A minibinder against the peptidoglycan endopeptidase CwlK

The surface that the binder covers on CwlK, a peptidoglycan L-alanyl-D-glutamate endopeptidase from Aquimarina, is built mostly from loops, with contributions from helices and a strand. It mixes aromatic rings and basic side chains with smaller polar groups, and so offers opportunities for packing, charge pairing and hydrogen bonding. The binder is a helical miniprotein of 86 residues.

Target sequence, possibly one domain of the enzyme: MGGITIAGLALLLRNQFQGPVWDPVSEERIKKLHPAVQAKARKFLNLAAKEGIYLRVTDGIRTFAEQEAIYAQGRTKPGEIVTDARGGQSYHNYGLAIDVVPMVNGQPNYDDDYIRISQIGKSLGFTWGGHFRRTDKPHFHLSFGFRIAELQNKVSKNELTNGFVNV

Starting binder sequence: MLKGKNLTKEELIKELRRLAAEEIPRRFPEGSARELIGAALHIADLLEQGIPGFEAAEIAEEEVVAGFDAESQAYFDEIFELAEQQ

Predicted complex (target, then binder):
Amino acid sequence: MGGITIAGLALLLRNQFQGPVWDPVSEERIKKLHPAVQAKARKFLNLAAKEGIYLRVTDGIRTFAEQEAIYAQGRTKPGEIVTDARGGQSYHNYGLAIDVVPMVNGQPNYDDDYIRISQIGKSLGFTWGGHFRRTDKPHFHLSFGFRIAELQNKVSKNELTNGFVNV
Amino acid sequence: MLKGKNLTKEELIKELRRLAAEEIPRRFPEGSARELIGAALHIADLLEQGIPGFEAAEIAEEEVVAGFDAESQAYFDEIFELAEQQ
């Protein structure tokens, strides 16, 4: 198996056994996303894999309470500030966002510049967090043309299907 | 605020930079002004880099949504609308 990465071996084995080309934890995170995002997220990972870029989904849907707790970090709780979004103010809160990391020799490579990864994501309609002033290179989301305030309104009006905002 | 919402991309970039330097600091309290200035300048930079207008506006909105009062939000909403057309 010289020259085949762990991620490349997983791809070969999954093709042989008809499983997904990404790790099981990433698949579980994708399954919890907004139904409208799941196919695009899978396509993103698959297109990257065809170029030898093996992505792991490190985060996906986040509750409003979880988001509020992260917002408190570096403000009312210890730690670094990692978000400017309160509960309900992140696309993660609606299942519309994923964080990804390229795996190299079985290890996450957060030092990647994400340029090629972002091009693949953008080709599928994702907004890339690398353009944020608080740069978040792992972050990708699909807004479906809705602003956060509109998504908040959908929740307040109960415009939901199976717990997800109608998009 | 902006008159004649039929600006070209280049005109909008210049106008956003002018608003950040001249109008926003005079019209809004320091905290709101800082956030609106940051948003206007960031949108201008993203448009200049060739980022599509809706994407640029969406990025800026995610960065500033917490903390706007109604007047500042209305002002940002007008900037958003102009940018998303680019």

Structures and outcomes alike are computed, not measured, with each effect on binding inferred from a model of the complex. Each round compares a variant with the reference, the best design up to that point. The first reference is the starting binder, which cannot be placed on the target with confidence.

Round 1. With His42Ser, in helix 2 of the binder, the modelled interface deteriorates. An imidazole ring gives way to a short hydroxyl side chain with less reach and less surface. Neither design has a reliable pose, so the loss cannot be traced to a contact, and histidine stays.

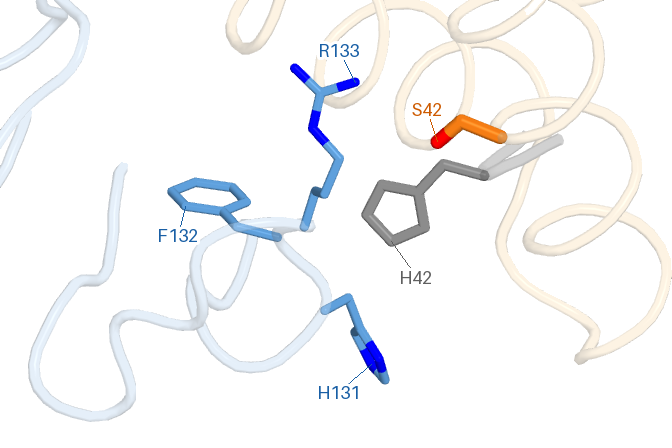
His42Ser beside target His131, Phe132 and Arg133, with the old side chain in gray, the new one in orange and target residues in blue. Here and below, any dashes link polar atoms that lie close in one sampled model; the description keeps to bonds found in a majority of the models.

Round 2. Ala66Ser, in helix 3, leaves the modelled interface about the same. The added hydroxyl makes a small side chain more polar, but the placement of the binder remains uncertain and no partner can be assigned to it. The reference keeps alanine.

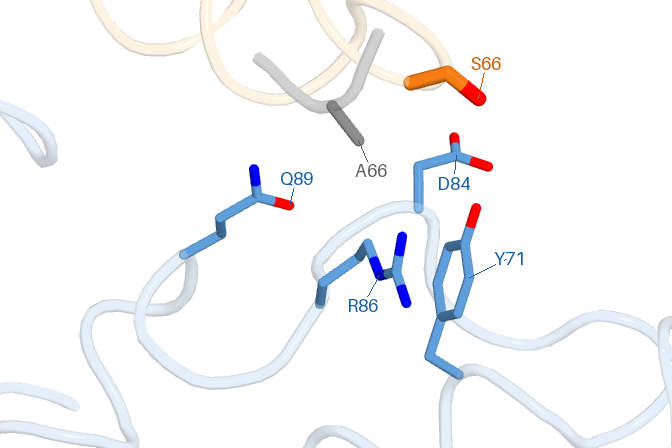
Ala66Ser with target Tyr71, Asp84, Arg86 and Gln89.

Round 3. The change is Ile59His, also in helix 3, and the modelled interface deteriorates. A branched hydrocarbon becomes a polar ring. Lost hydrophobic character is a possible cause, although there is no trustworthy pose on either side to confirm it. Isoleucine is retained.

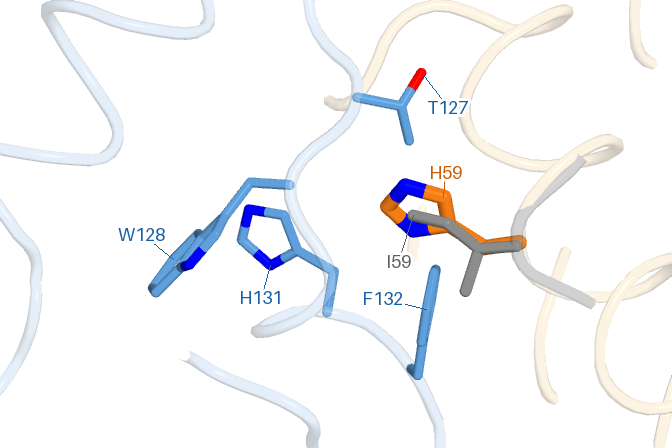
Ile59His with target Thr127, Trp128, His131 and Phe132.

Round 4. After His42Trp the modelled interface is essentially unchanged. A large ring is tolerated where serine is unfavorable, which may mean that bulk matters at this position. The binder still has no settled placement, however, and the change is not adopted.

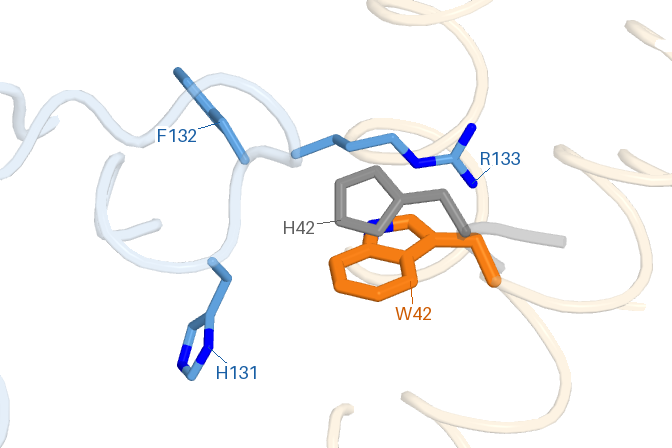
His42Trp with target His131, Phe132 and Arg133.

Round 5. Ile59Glu causes the modelled interface to deteriorate. Contacts again cannot be assigned. Glutamate and histidine differ in shape and charge but are both polar, so their shared result suggests a preference for a nonpolar residue here. The starting binder remains the reference.

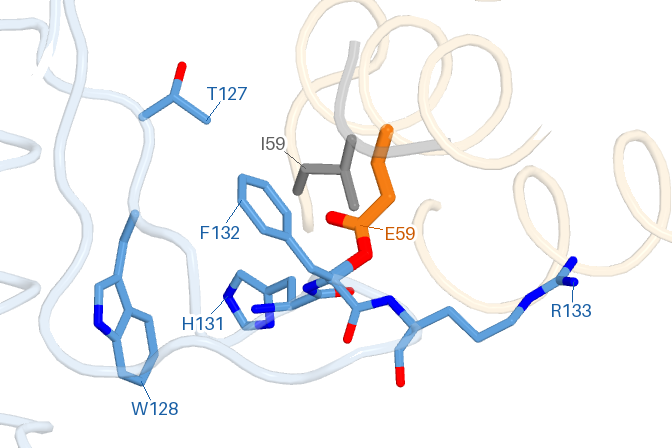
Ile59Glu with target Thr127, Trp128, His131, Phe132 and Arg133.

Round 6. Gln49His, in helix 2, makes no appreciable difference to the modelled interface. One polar, largely neutral side chain replaces another, and the position of the binder is as doubtful as before. The change is set aside.

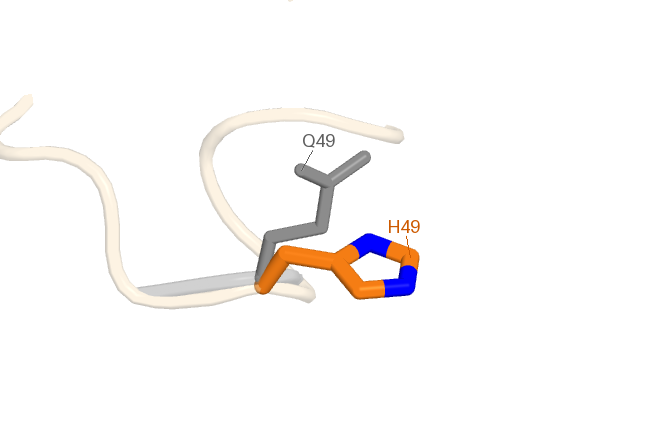
Gln49His, with the old binder laid onto the new pose and no target residue near enough to draw.

Round 7. With Val65Ile, in helix 3, the modelled interface improves. The binder now takes a well-defined pose, in which Ile65 rests against target Gln89. Isoleucine keeps the branching of valine and adds one carbon, which plausibly gives it the reach to pack against this loop residue. The variant becomes the reference.

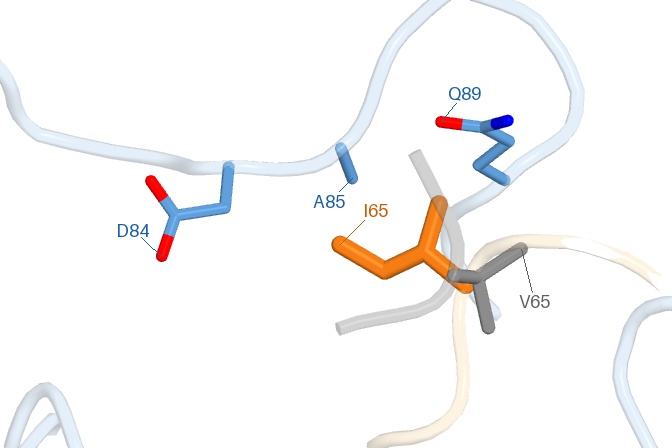
Val65Ile with target Asp84, Ala85 and Gln89.

Round 8. Ile65Met follows, and the modelled interface deteriorates sharply. Where isoleucine lies against target Gln89, methionine leaves the whole binder without a dependable placement. Both are hydrophobic, so shape is the likely distinction: a flexible, unbranched chain may be a poor substitute for a compact, branched one. Ile65 stays.

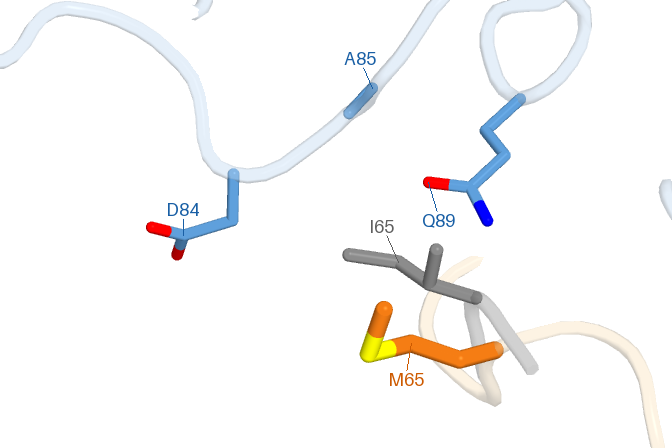
Ile65Met, with the variant laid onto the earlier design's pose, beside target Asp84, Ala85 and Gln89.

Round 9. On making His42Asn, the modelled interface deteriorates. In the reference, binder His42 forms a hydrogen bond to the backbone of target His131 and lies against target Phe132 and Arg133. With asparagine the pose becomes uncertain. An amide can mimic some of the hydrogen bonding of histidine, but probably cannot supply the packing surface of its ring. Histidine is kept.

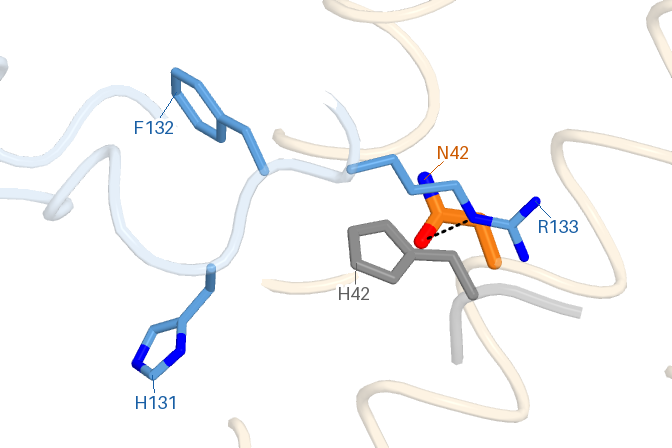
His42Asn with target His131, Phe132 and Arg133.

Round 10. His42Ala makes the modelled interface deteriorate severely. A methyl group cannot form the hydrogen bond to the target backbone and offers little surface to Phe132 and Arg133, and no clear pose survives. The results at this position suggest that a ring is useful, since serine, asparagine and alanine all lose ground. Tryptophan is neutral, though tested only in a binder without a settled pose. The reference stands.

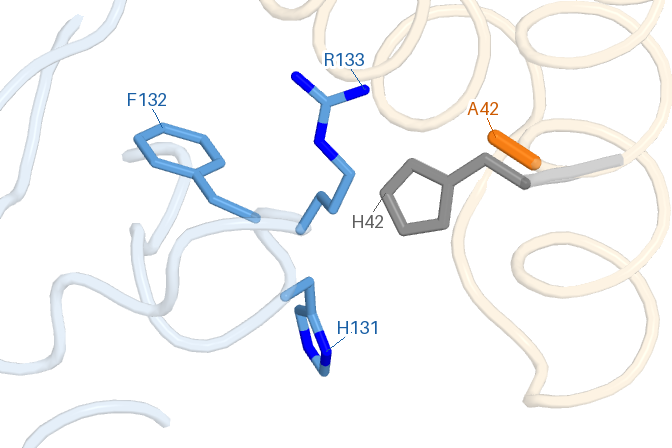
His42Ala with target His131, Phe132 and Arg133.

Round 11. The change is Ile51Gln, in the loop between helices 2 and 3, and the modelled interface deteriorates markedly. Binder Ile51 sits against target His131, whereas the glutamine variant cannot be placed reliably. The histidine ring presumably favors a compact hydrocarbon neighbor over a flexible amide that is costly to remove from water. Ile51 remains.

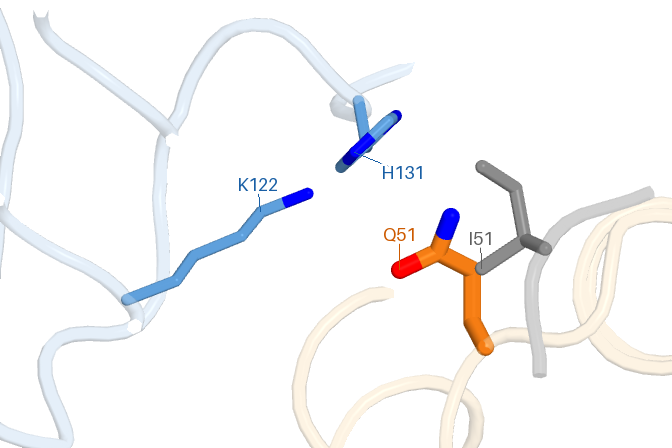
Ile51Gln with target Lys122 and His131.

Round 12. With Ile65Asn the modelled interface deteriorates. The defined pose, with its packing against target Gln89, is lost. Although asparagine could in principle hydrogen-bond to glutamine, the position appears to prefer a nonpolar side chain of particular length and shape. Isoleucine, which also outranks valine and methionine, is retained.

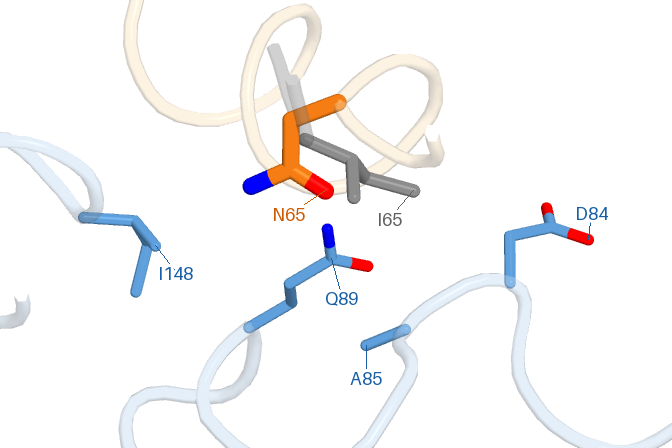
Ile65Asn with target Asp84, Ala85, Gln89 and Ile148.

Round 13. Gln49Glu is introduced in helix 2, and the modelled interface improves. Glutamine has no persistent contact with the target and glutamate only grazes His131, but the binder shifts. Its Phe54 comes to lie against target Gly145 and Arg147, and its Glu55 exchanges a salt bridge with target Lys122 for packing against Thr127. Binder Glu61 loses its packing with target Arg147, and binder Glu62 its hydrogen bond to Thr127. Added negative charge may suit this basic surface, consistent with the lack of effect of histidine here, but so faint a direct contact does not explain the gain. Glu49 is carried forward with Ile65.

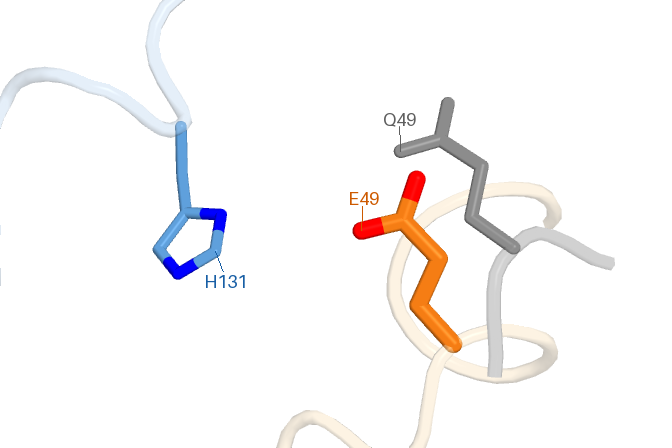
Gln49Glu with target His131.

Round 14. After Ile59Leu the modelled interface improves greatly. Both isomers pack against target Thr127, His131 and Phe132, and the differences appear elsewhere. Binder His42 gains a hydrogen bond to the backbone of target Arg133 and gives up contact with Phe132, which binder Glu62 now meets. Binder Glu63 also approaches target Asp84, a potentially repulsive pairing. Leucine branches farther from the backbone and is generally better suited to a helix, so it may let its neighbors settle more favorably while keeping the nonpolar character that histidine and glutamate lack. Leu59 joins the reference.

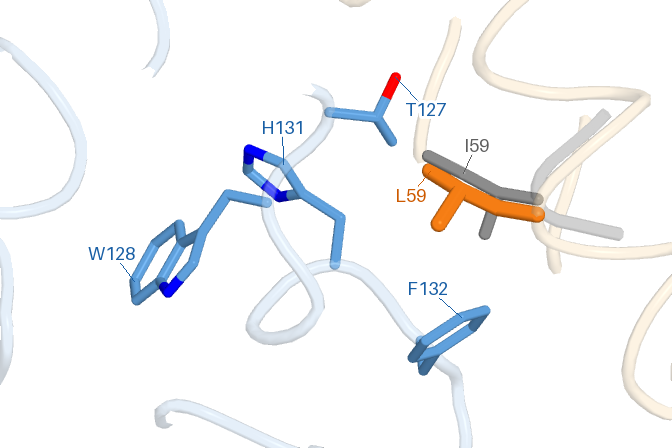
Ile59Leu with target Thr127, Trp128, His131 and Phe132.

Round 15. With Gly67Asn, in helix 3, the modelled interface holds about level. Glycine makes no lasting contact, and asparagine merely brushes target Tyr71. The position seems to lie at the rim, where this side chain adds little. The reference keeps glycine.

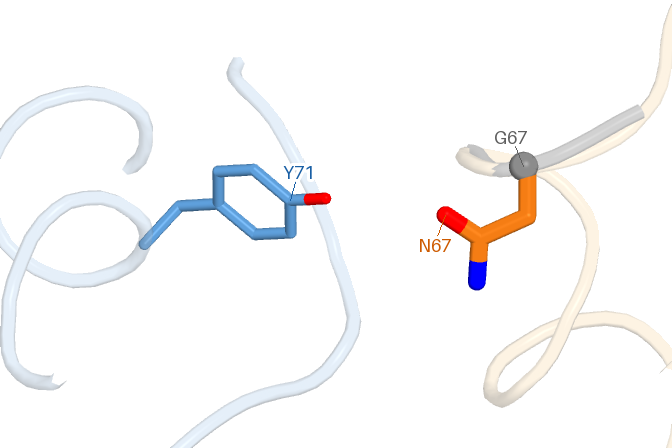
Gly67Asn with target Tyr71.

Round 16. Glu35His, in helix 2, leads the modelled interface to deteriorate. Neither residue is in regular contact with the target, so the effect appears indirect. Binder His42 loses its hydrogen bond to the backbone of target Arg133 and returns to Phe132, while binder Glu62 parts from target Tyr91. Binder Glu63 gains a salt bridge with Arg133 and moves away from target Asp84, both seemingly favorable. The lost contacts or the reduced negative charge may outweigh these gains, but the contacts do not settle the matter. Glu35 stays.

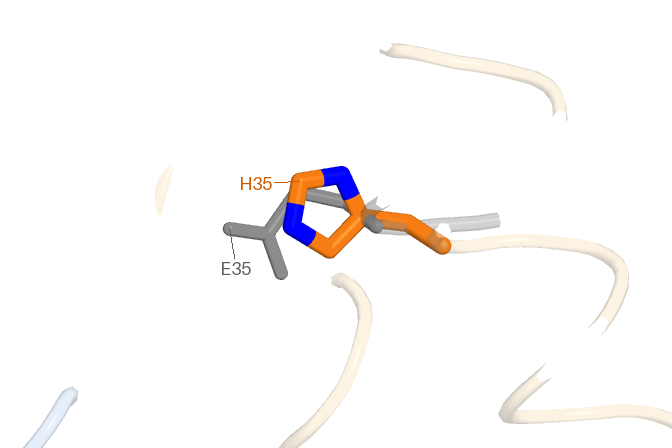
Glu35His, with no target residue near enough to draw.

Round 17. The change is Leu59Phe, and the modelled interface deteriorates steeply. Leucine fits against target Thr127, His131 and Phe132, whereas phenylalanine leaves no credible pose. Its rigid ring is probably too large for the space. Together with the other variants here, this points to a site that selects for aliphatic shape as well as hydrophobicity. Leucine is kept.

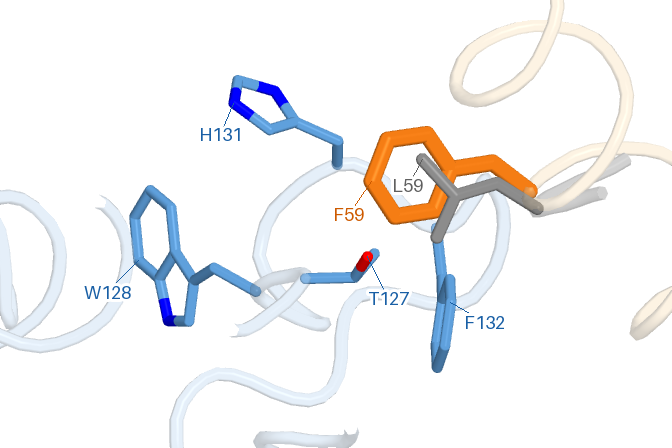
Leu59Phe with target Thr127, Trp128, His131 and Phe132.

The best design overall is that of round 14, carrying Gln49Glu, Ile59Leu and Val65Ile. Its interface is predicted with confidence and ranks far above that of the starting binder.

Final binder sequence: MLKGKNLTKEELIKELRRLAAEEIPRRFPEGSARELIGAALHIADLLEEGIPGFEAAELAEEEVIAGFDAESQAYFDEIFELAEQQ

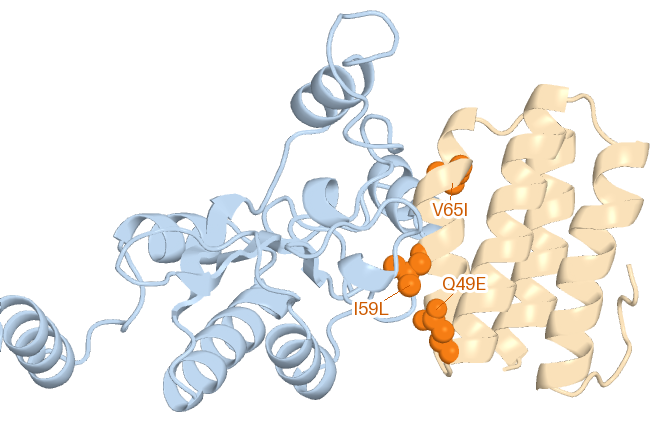
The whole final complex, with the target in pale blue, the binder in pale orange and the side chains changed by Gln49Glu, Ile59Leu and Val65Ile as orange spheres.

The predictions favor a binder that closely surrounds the target segment from His131 to Arg133. Leucine at binder position 59 packs against target Thr127, His131 and Phe132, while the aliphatic binder residues Ile51 and Leu46 cover His131. Histidine at position 42 combines ring packing with hydrogen bonds to the target backbone. Farther along helix 3, isoleucine at position 65 meets target Gln89 and Ile148. Glutamate is favored at positions 35 and 49, apparently for indirect reasons.

Other modelled contacts, like that of Leu46, are untested by substitution. Target Arg147 forms salt bridges with binder Glu61 and Asp77 and packs against binder Phe54 and Phe80. Binder Glu58 hydrogen-bonds to target His141 and Ser143, and binder Glu63 to the backbone of target Arg133 and Arg134. At the tested interface positions, the predictions advise against small side chains at 42, polar replacements at 51, 59 and 65, and hydrophobic residues of unsuitable shape, notably phenylalanine at 59 and methionine at 65.